Substitutions in a minibinder against a bacterial DUF4279 domain-containing protein

The target was a bacterial DUF4279 domain-containing protein: MAAFDHSLVTLRFFGDDLLPEEVSALLGATPTASHHKGQEIRGSQSGSVRTARTGSWRLSAPRREPEDLEAQIFEILDQLTGDLAVWQSLARFRPDLFCGLFMGSSNGGVSLSPRALLAIGERGIELGLDIYEADEEVRNAQRQ

The starting binder was: MSNAEIFKEIVSTLEEAETPHEFLKAQRKILKKLGFSEKEIKKILEKFAEELMEEFQEYMAKKRR

Predicted complex (target, then binder):
Amino acid sequence: MAAFDHSLVTLRFFGDDLLPEEVSALLGATPTASHHKGQEIRGSQSGSVRTARTGSWRLSAPRREPEDLEAQIFEILDQLTGDLAVWQSLARFRPDLFCGLFMGSSNGGVSLSPRALLAIGERGIELGLDIYEADEEVRNAQRQ
Amino acid sequence: MSNAEIFKEIVSTLEEAETPHEFLKAQRKILKKLGFSEKEIKKILEKFAEELMEEFQEYMAKKRR
Repeated sequence: MAAFDHSLVTLRFFGDDLLPEEVSALLGATPTASHHKGQEIRGSQSGSVRTARTGSWRLSAPRREPEDLEAQIFEILDQLTGDLAVWQSLARFRPDLFCGLFMGSSNGGVSLSPRALLAIGERGIELGLDIYEADEEVRNAQRQ
Repeated sequence: MSNAEIFKEIVSTLEEAETPHEFLKAQRKILKKLGFSEKEIKKILEKFAEELMEEFQEYMAKKRR
């Protein structure tokens, strides 16, 4: 029985001097989304034109239902360089794994193996967990 | 109000929040102040969710530096 309904994981880098193409070349992957500081972004839903407050580089794993946080972490990291000197060169952007964990109808837990913890730690990646309780109105809307 | 004007009003509340949950509360508060019903607020926030989260994440990243 899965402890959580689903999980979302995104590796994120931020910085005023972040150049998305440079980060992509160093890490060896194409991001899910990226912006340079000052880039104008038109919101497809809002129609608002906003200016990127800082540079950003994001790489998301496919959503997992039921939850599989560790699989998502390695889906991201396995696309990227294993060269720790590269990761050190990017430390100023304070990389993190932004993890959304969505509870089912009851309490649950999640575990990360020593291998996953080492992989995250040796790359200087902060692990951030955002845990959301079940949304009964969303589940009920699926019947309507 | 246009969608772009509504979006800018919501973004003006970024300083009130340290977490996504606090930002969501601030978003609802400003939309109530602007006269939207609970039904309208739900639709607006669902529509803008991804864009608002991007704004929040950038704001928080800049603030932490």

All structures and effects on binding below were computed predictions, presumably reasonable but never measured.

The predicted grip of the A4F/F48W candidate on the target loosened. Binder A4 had made a backbone hydrogen bond with target S46, which F4 lost while still touching target S48. W48 kept the packing against target Q45 and S46 and bonded to the Q45 backbone, but binder N3 left target S46. The extra bulk may have crowded this loop, and the starting design remained the parent sequence.

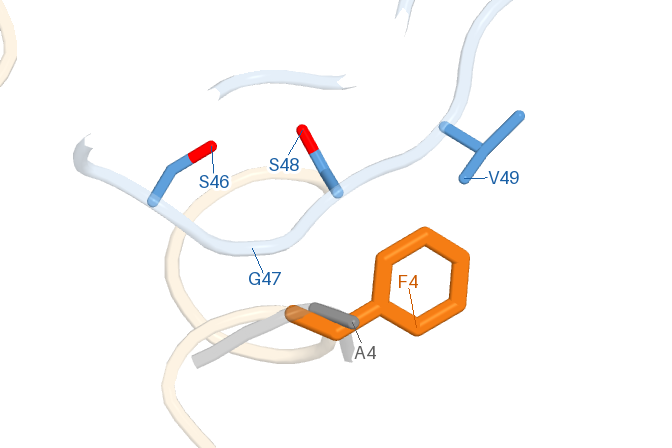
A4F beside target S46, G47 and S48, with the old side chain gray, the new one orange and target residues blue. Here and below, any dashes link polar atoms that lie close in one sampled model; a bond that most other predictions lack is treated as absent in the text.

F7Y/E55Q was a probable wash for binding and was not kept. Binder Y7 still lay against target S46 and S48 but lost R50. Neutral Q55 stayed against target R50 while giving up the salt bridges to R50 and R53. Binder E54 gained one with target R58, which may have compensated.

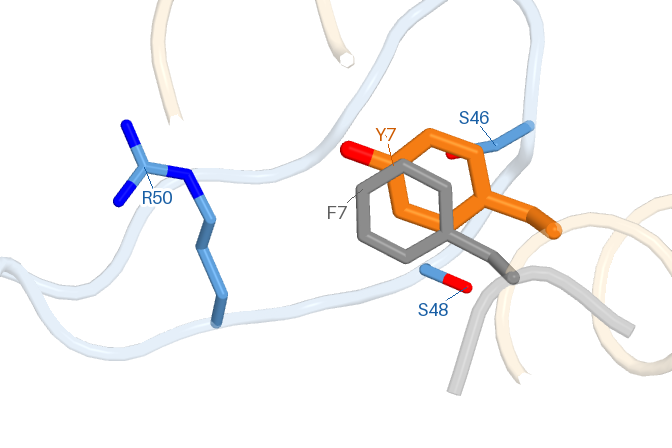
F7Y with target S46, S48 and R50.

Introduced into this binder, F7G/E51A was a large predicted setback, and no reliable pose emerged. Binder F7 had covered target S46, S48 and R50, while E51 had hydrogen-bonded to the backbone of target S44, Q45 and S46 and to the S46 side chain. Glycine and alanine could supply neither that surface nor those bonds. The parent sequence stood.

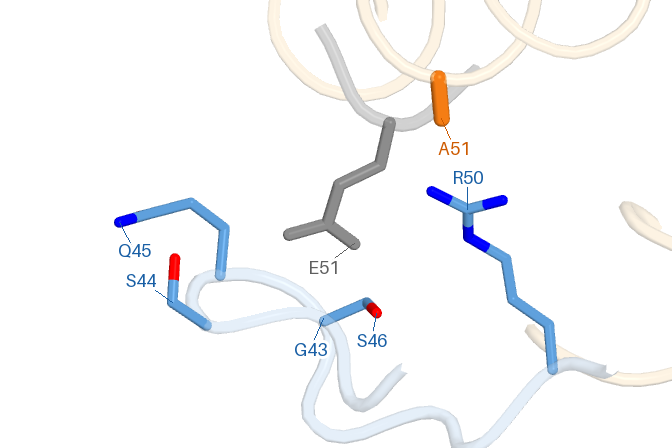
E51A laid onto the parent pose, with target G43, S44, Q45, S46 and R50.

For H21S/E58D, the predicted outcome was a gain of affinity, and this candidate became the parent sequence. Binder position 21 had no lasting target contact before or after. D58 preserved the glutamate's packing against target A52 and R53 and its bond to the R53 backbone, adding a bond to the T54 backbone and a salt bridge with R53. The shorter acid seemed to fit better, although the substitutions were not tested separately.

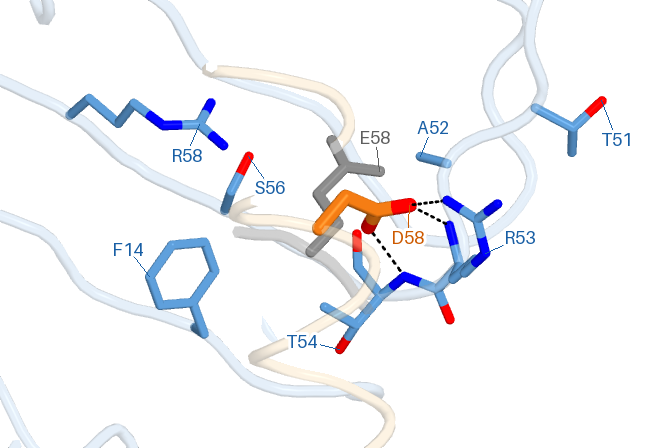
E58D with target A52, R53, T54 and neighbors.

The modelled grip of L24A/E51Q loosened sharply, and it was dropped. Binder L24 had only grazed target V138, and A24 lost that touch. Q51 abandoned the backbone of target S44 to S46, bonding instead to S46 and S48, and the pose shifted. An amide probably could not replace a carboxylate as an acceptor for several backbone NH groups.

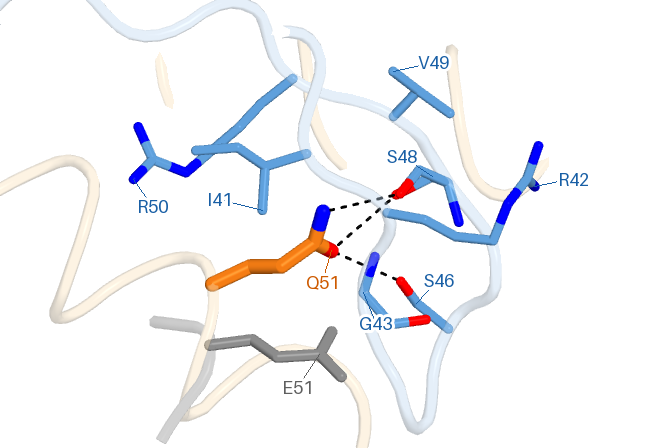
E51Q with target G43, S46, S48 and neighbors.

R28K/A49G was a probable severe impairment and was set aside. Binder position 28 brushed target E137 with either side chain, position 49 made no consistent contact, and binder D58 lost its packing on target A52. These small differences did not explain the result, though glycine may have destabilized the binder's third helix.

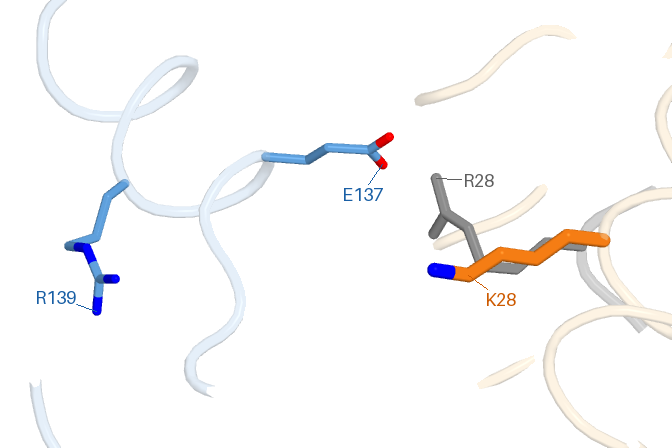
R28K with target E137 and R139.

E46N/E55L was a large setback for predicted binding and was discarded. Binder position 46 traded a glancing contact with target N140 for one with A141. L55 lay against target R50 without the salt bridges to R50 and R53, and binder N3, A4 and F7 each lost contacts with target S46 or R50. The earlier candidate carrying E55Q had tolerated losing those bridges, so their absence alone seemed an insufficient explanation.

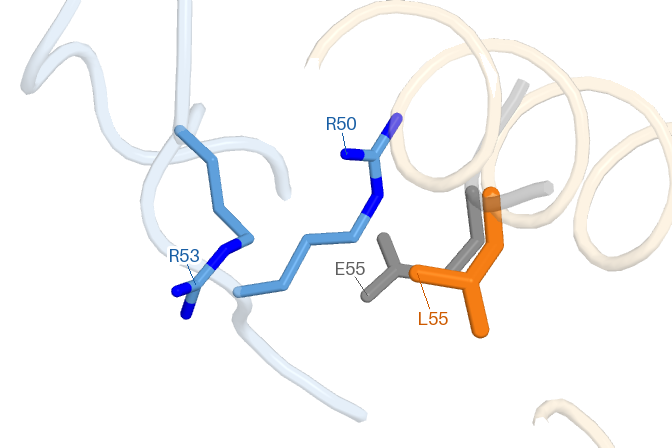
E55L with target R50 and R53.

For A4T/E46L, the prediction was a large loss of affinity, with no dependable pose, and the parent sequence stayed. Binder A4 had bonded to the backbone of target S46, while E46 had only skimmed target N140. Branched threonine may have fitted poorly in the helix so near the target loop, but leucine's share was unknown.

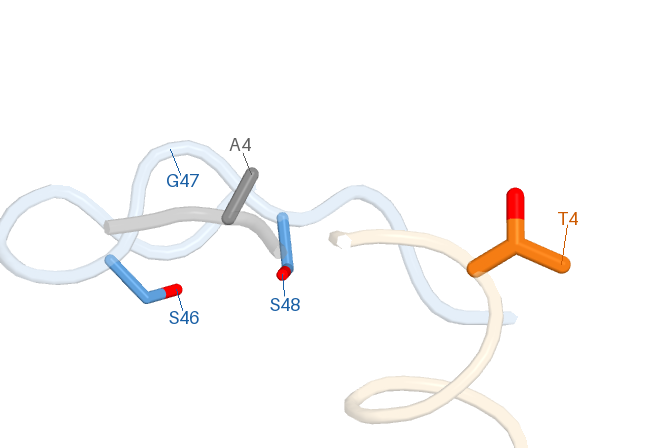
A4T laid onto the parent pose, with target S46, G47 and S48.

The computed grip of Q57W/D58L loosened greatly, and it was not retained. Binder Q57 had touched target R12 and hydrogen-bonded to target R58, whereas W57 lay against target F98 and Y132. Binder L58 exchanged the polar contacts with target R53 and T54 for packing on target F14 and R58. The pose shifted, and the new hydrophobic contacts apparently could not repay the lost polar ones.

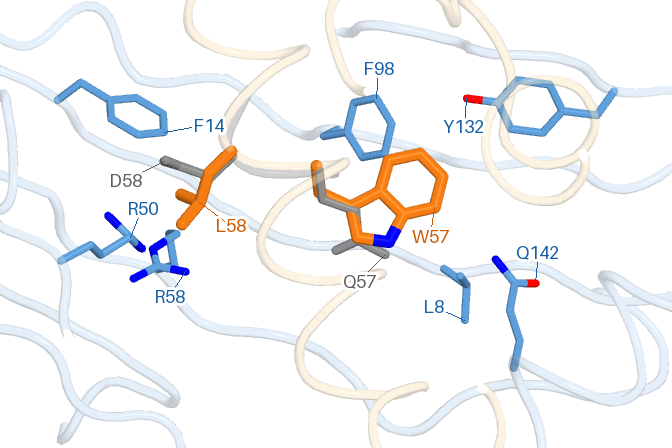
Q57W and D58L with the old binder laid onto the new pose, showing target F14, R58, F98, Y132 and neighbors.

R28K/D58E was a probable impairment and was not adopted. Binder K28 lost the faint contact with target E137. E58 formed a salt bridge with target R50 but lost the one with R53 and the bond to the T54 backbone, while binder P20 left target F98 and D130. The milder loss here suggested that R28K alone had not caused the severe one with A49G.

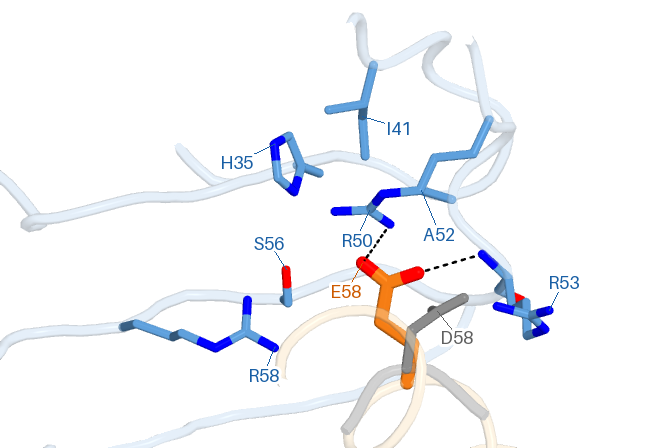
D58E with target R50, A52, R53 and neighbors.

Introduced into the parent sequence, K47V/D58E was a predicted setback and was also dropped. Binder V47 touched target Q45 as lysine had. E58 again paired with target R50 in place of R53 and missed the T54 backbone. The recurrence suggested that the longer acid fitted this site less well.

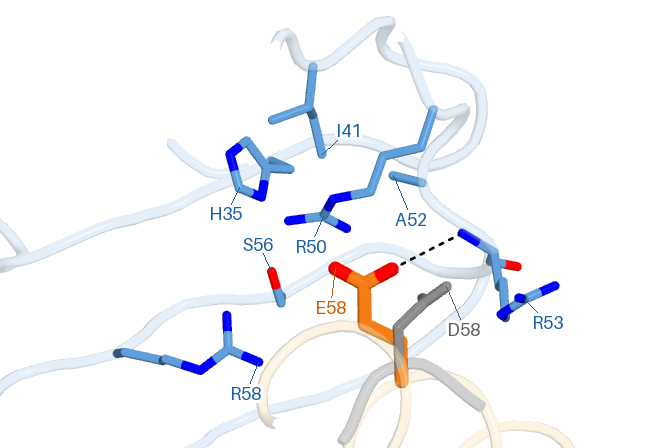
D58E with target R50, R53 and surrounding residues.

For L24F/D58N, the expected outcome was a loss of affinity, so the parent sequence stood. Binder F24 rested on target A141 instead of grazing V138. N58 kept the backbone bonds to target R53 and T54 but lost the salt bridge and the packing on A52. Charge therefore seemed to matter alongside length, although F24 could have contributed.

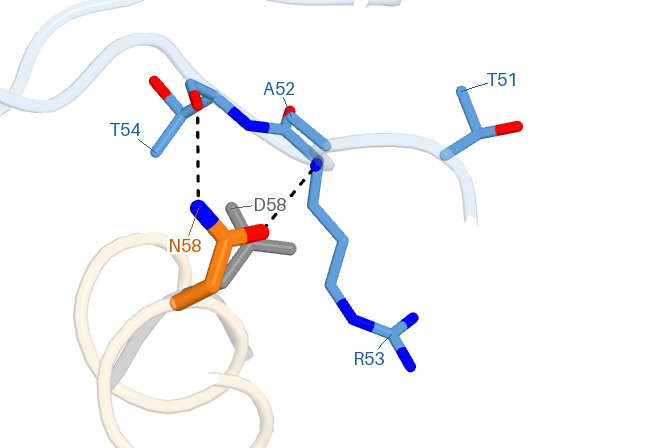
D58N with target T51, A52, R53 and T54.

The predicted grip of K47T/R65K loosened, and it was left behind. Binder T47 still touched target Q45. The binder's terminal residue went from brushing target G15, D16 and T54 to brushing R94, and binder P20 lost target F98. These modest changes offered no clear cause.

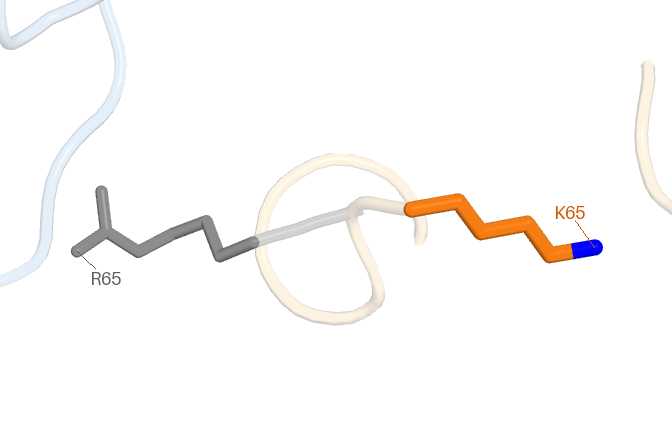
R65K with the old binder laid onto the new pose and no target residue near enough to draw.

E46G/A61V was a probable severe impairment, gave no trustworthy pose and was discarded. Binder A61 had sat against target F14, where valine may have been too bulky, and glycine at 46 may have weakened the helix. Every replacement of binder E46 had accompanied a large predicted loss despite its marginal contact with target N140, though always with another substitution.

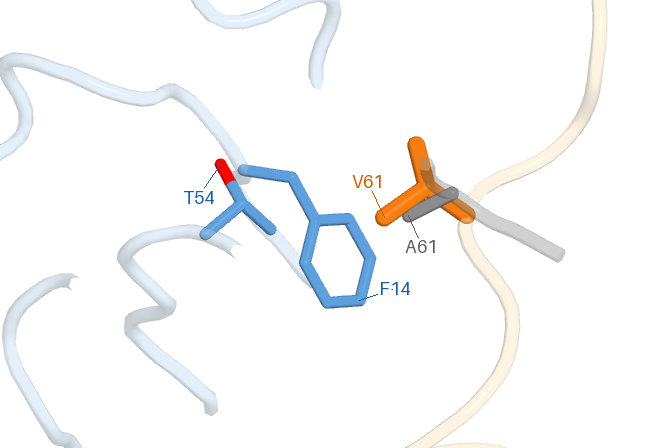
A61V with target F14 and T54.

E51Y/K62E was a major setback for modelled binding, with no credible pose, and was rejected. Tyrosine could hardly reproduce the bonds from binder E51 to target S44, Q45 and S46. Binder K62 had formed a salt bridge with target D16, so glutamate probably brought repulsion there, even if it relieved the like-charge encounter with target K37.

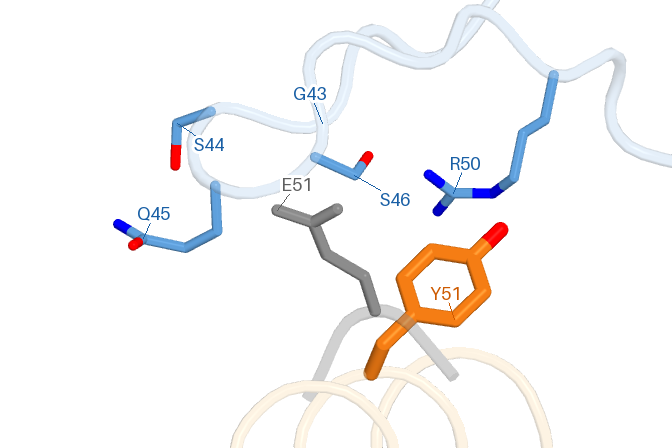
E51Y laid onto the parent pose, with target G43, S44, Q45, S46 and R50.

For E54D/R65Q, the predicted outcome was a gain of affinity, and it became the parent sequence. Binder D54 kept the salt bridge with target R50 and added one with target R58, while binder Q57 moved its hydrogen bond from target R58 to R12. Q65 hydrogen-bonded to target T54, which arginine had only grazed. Either substitution may have helped, as may shedding a positive charge near this basic surface.

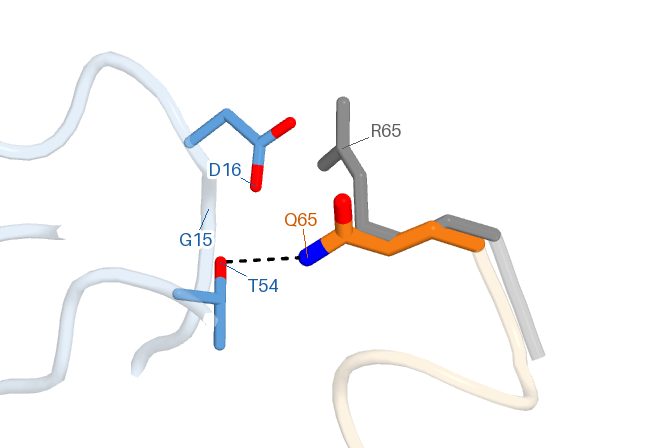
R65Q with target G15, D16 and T54.

The computed grip of E51R/Q57D loosened sharply, and it was not carried forward. Binder D57 replaced a hydrogen bond to target R12 with salt bridges to target R12 and R58. R51, however, bonded only to target S48, the pose shifted, and binder N3, A4 and F7 all left target S46. Losing the hold on that loop probably outweighed the new bridges.

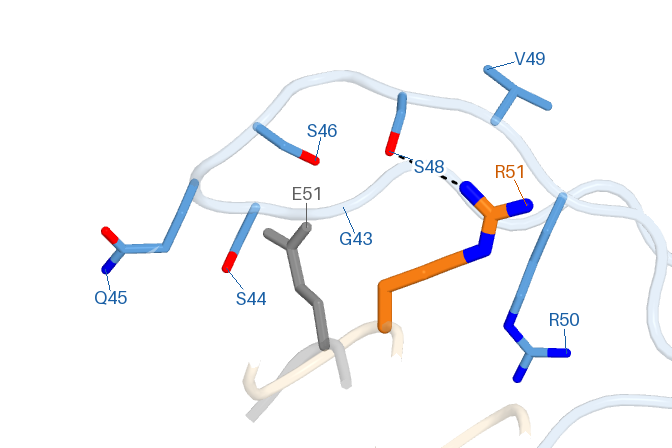
E51R with target S44, Q45, S46, S48 and neighbors.

The best design carried H21S/E54D/E58D/R65Q, had a confidently modelled interface and was predicted to bind far better than the start: MSNAEIFKEIVSTLEEAETPSEFLKAQRKILKKLGFSEKEIKKILEKFAEELMDEFQDYMAKKRQ

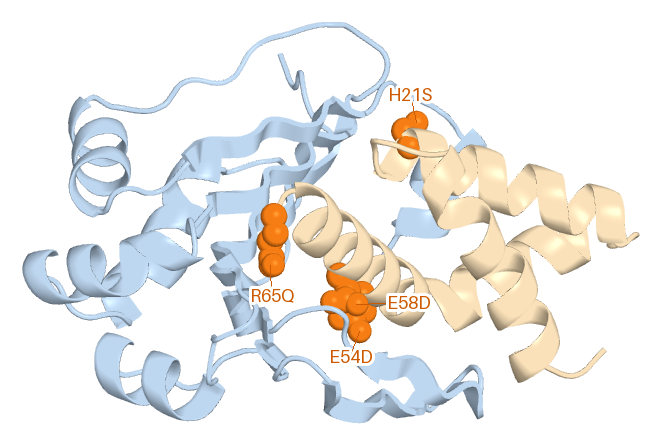
The final complex, with the target pale blue, the binder pale orange and the substituted side chains as orange spheres.

Overall, the predictions favored a binder that gripped the target's S44 to S46 loop and met its arginines with acids. Glutamate at binder position 51 appeared central, since every candidate replacing it fared far worse, though each carried a second substitution. Around it, the favored binder had a small residue at 4, an aromatic ring at 7 and phenylalanine at 48. Aspartate was preferred at binder 54, between target R50 and R58, and at binder 58, against target R53 and the T54 backbone. Binder 55 appeared to tolerate glutamine as well as glutamate.

Toward the binder's end, the predictions favored glutamine at 57 and 65 for hydrogen bonds to target R12 and T54, alanine at 61 against target F14, and lysine at 62 opposite target D16. Binder P20, S21, L24 and R28 added contacts with target Y132, V138 and E137. With the caveat that all substitutions came in pairs, the predictions argued against bulk at binder 4 and 61, hydrophobic replacements for the polar residues facing the target's arginines, glycine within helices, and replacing binder E46.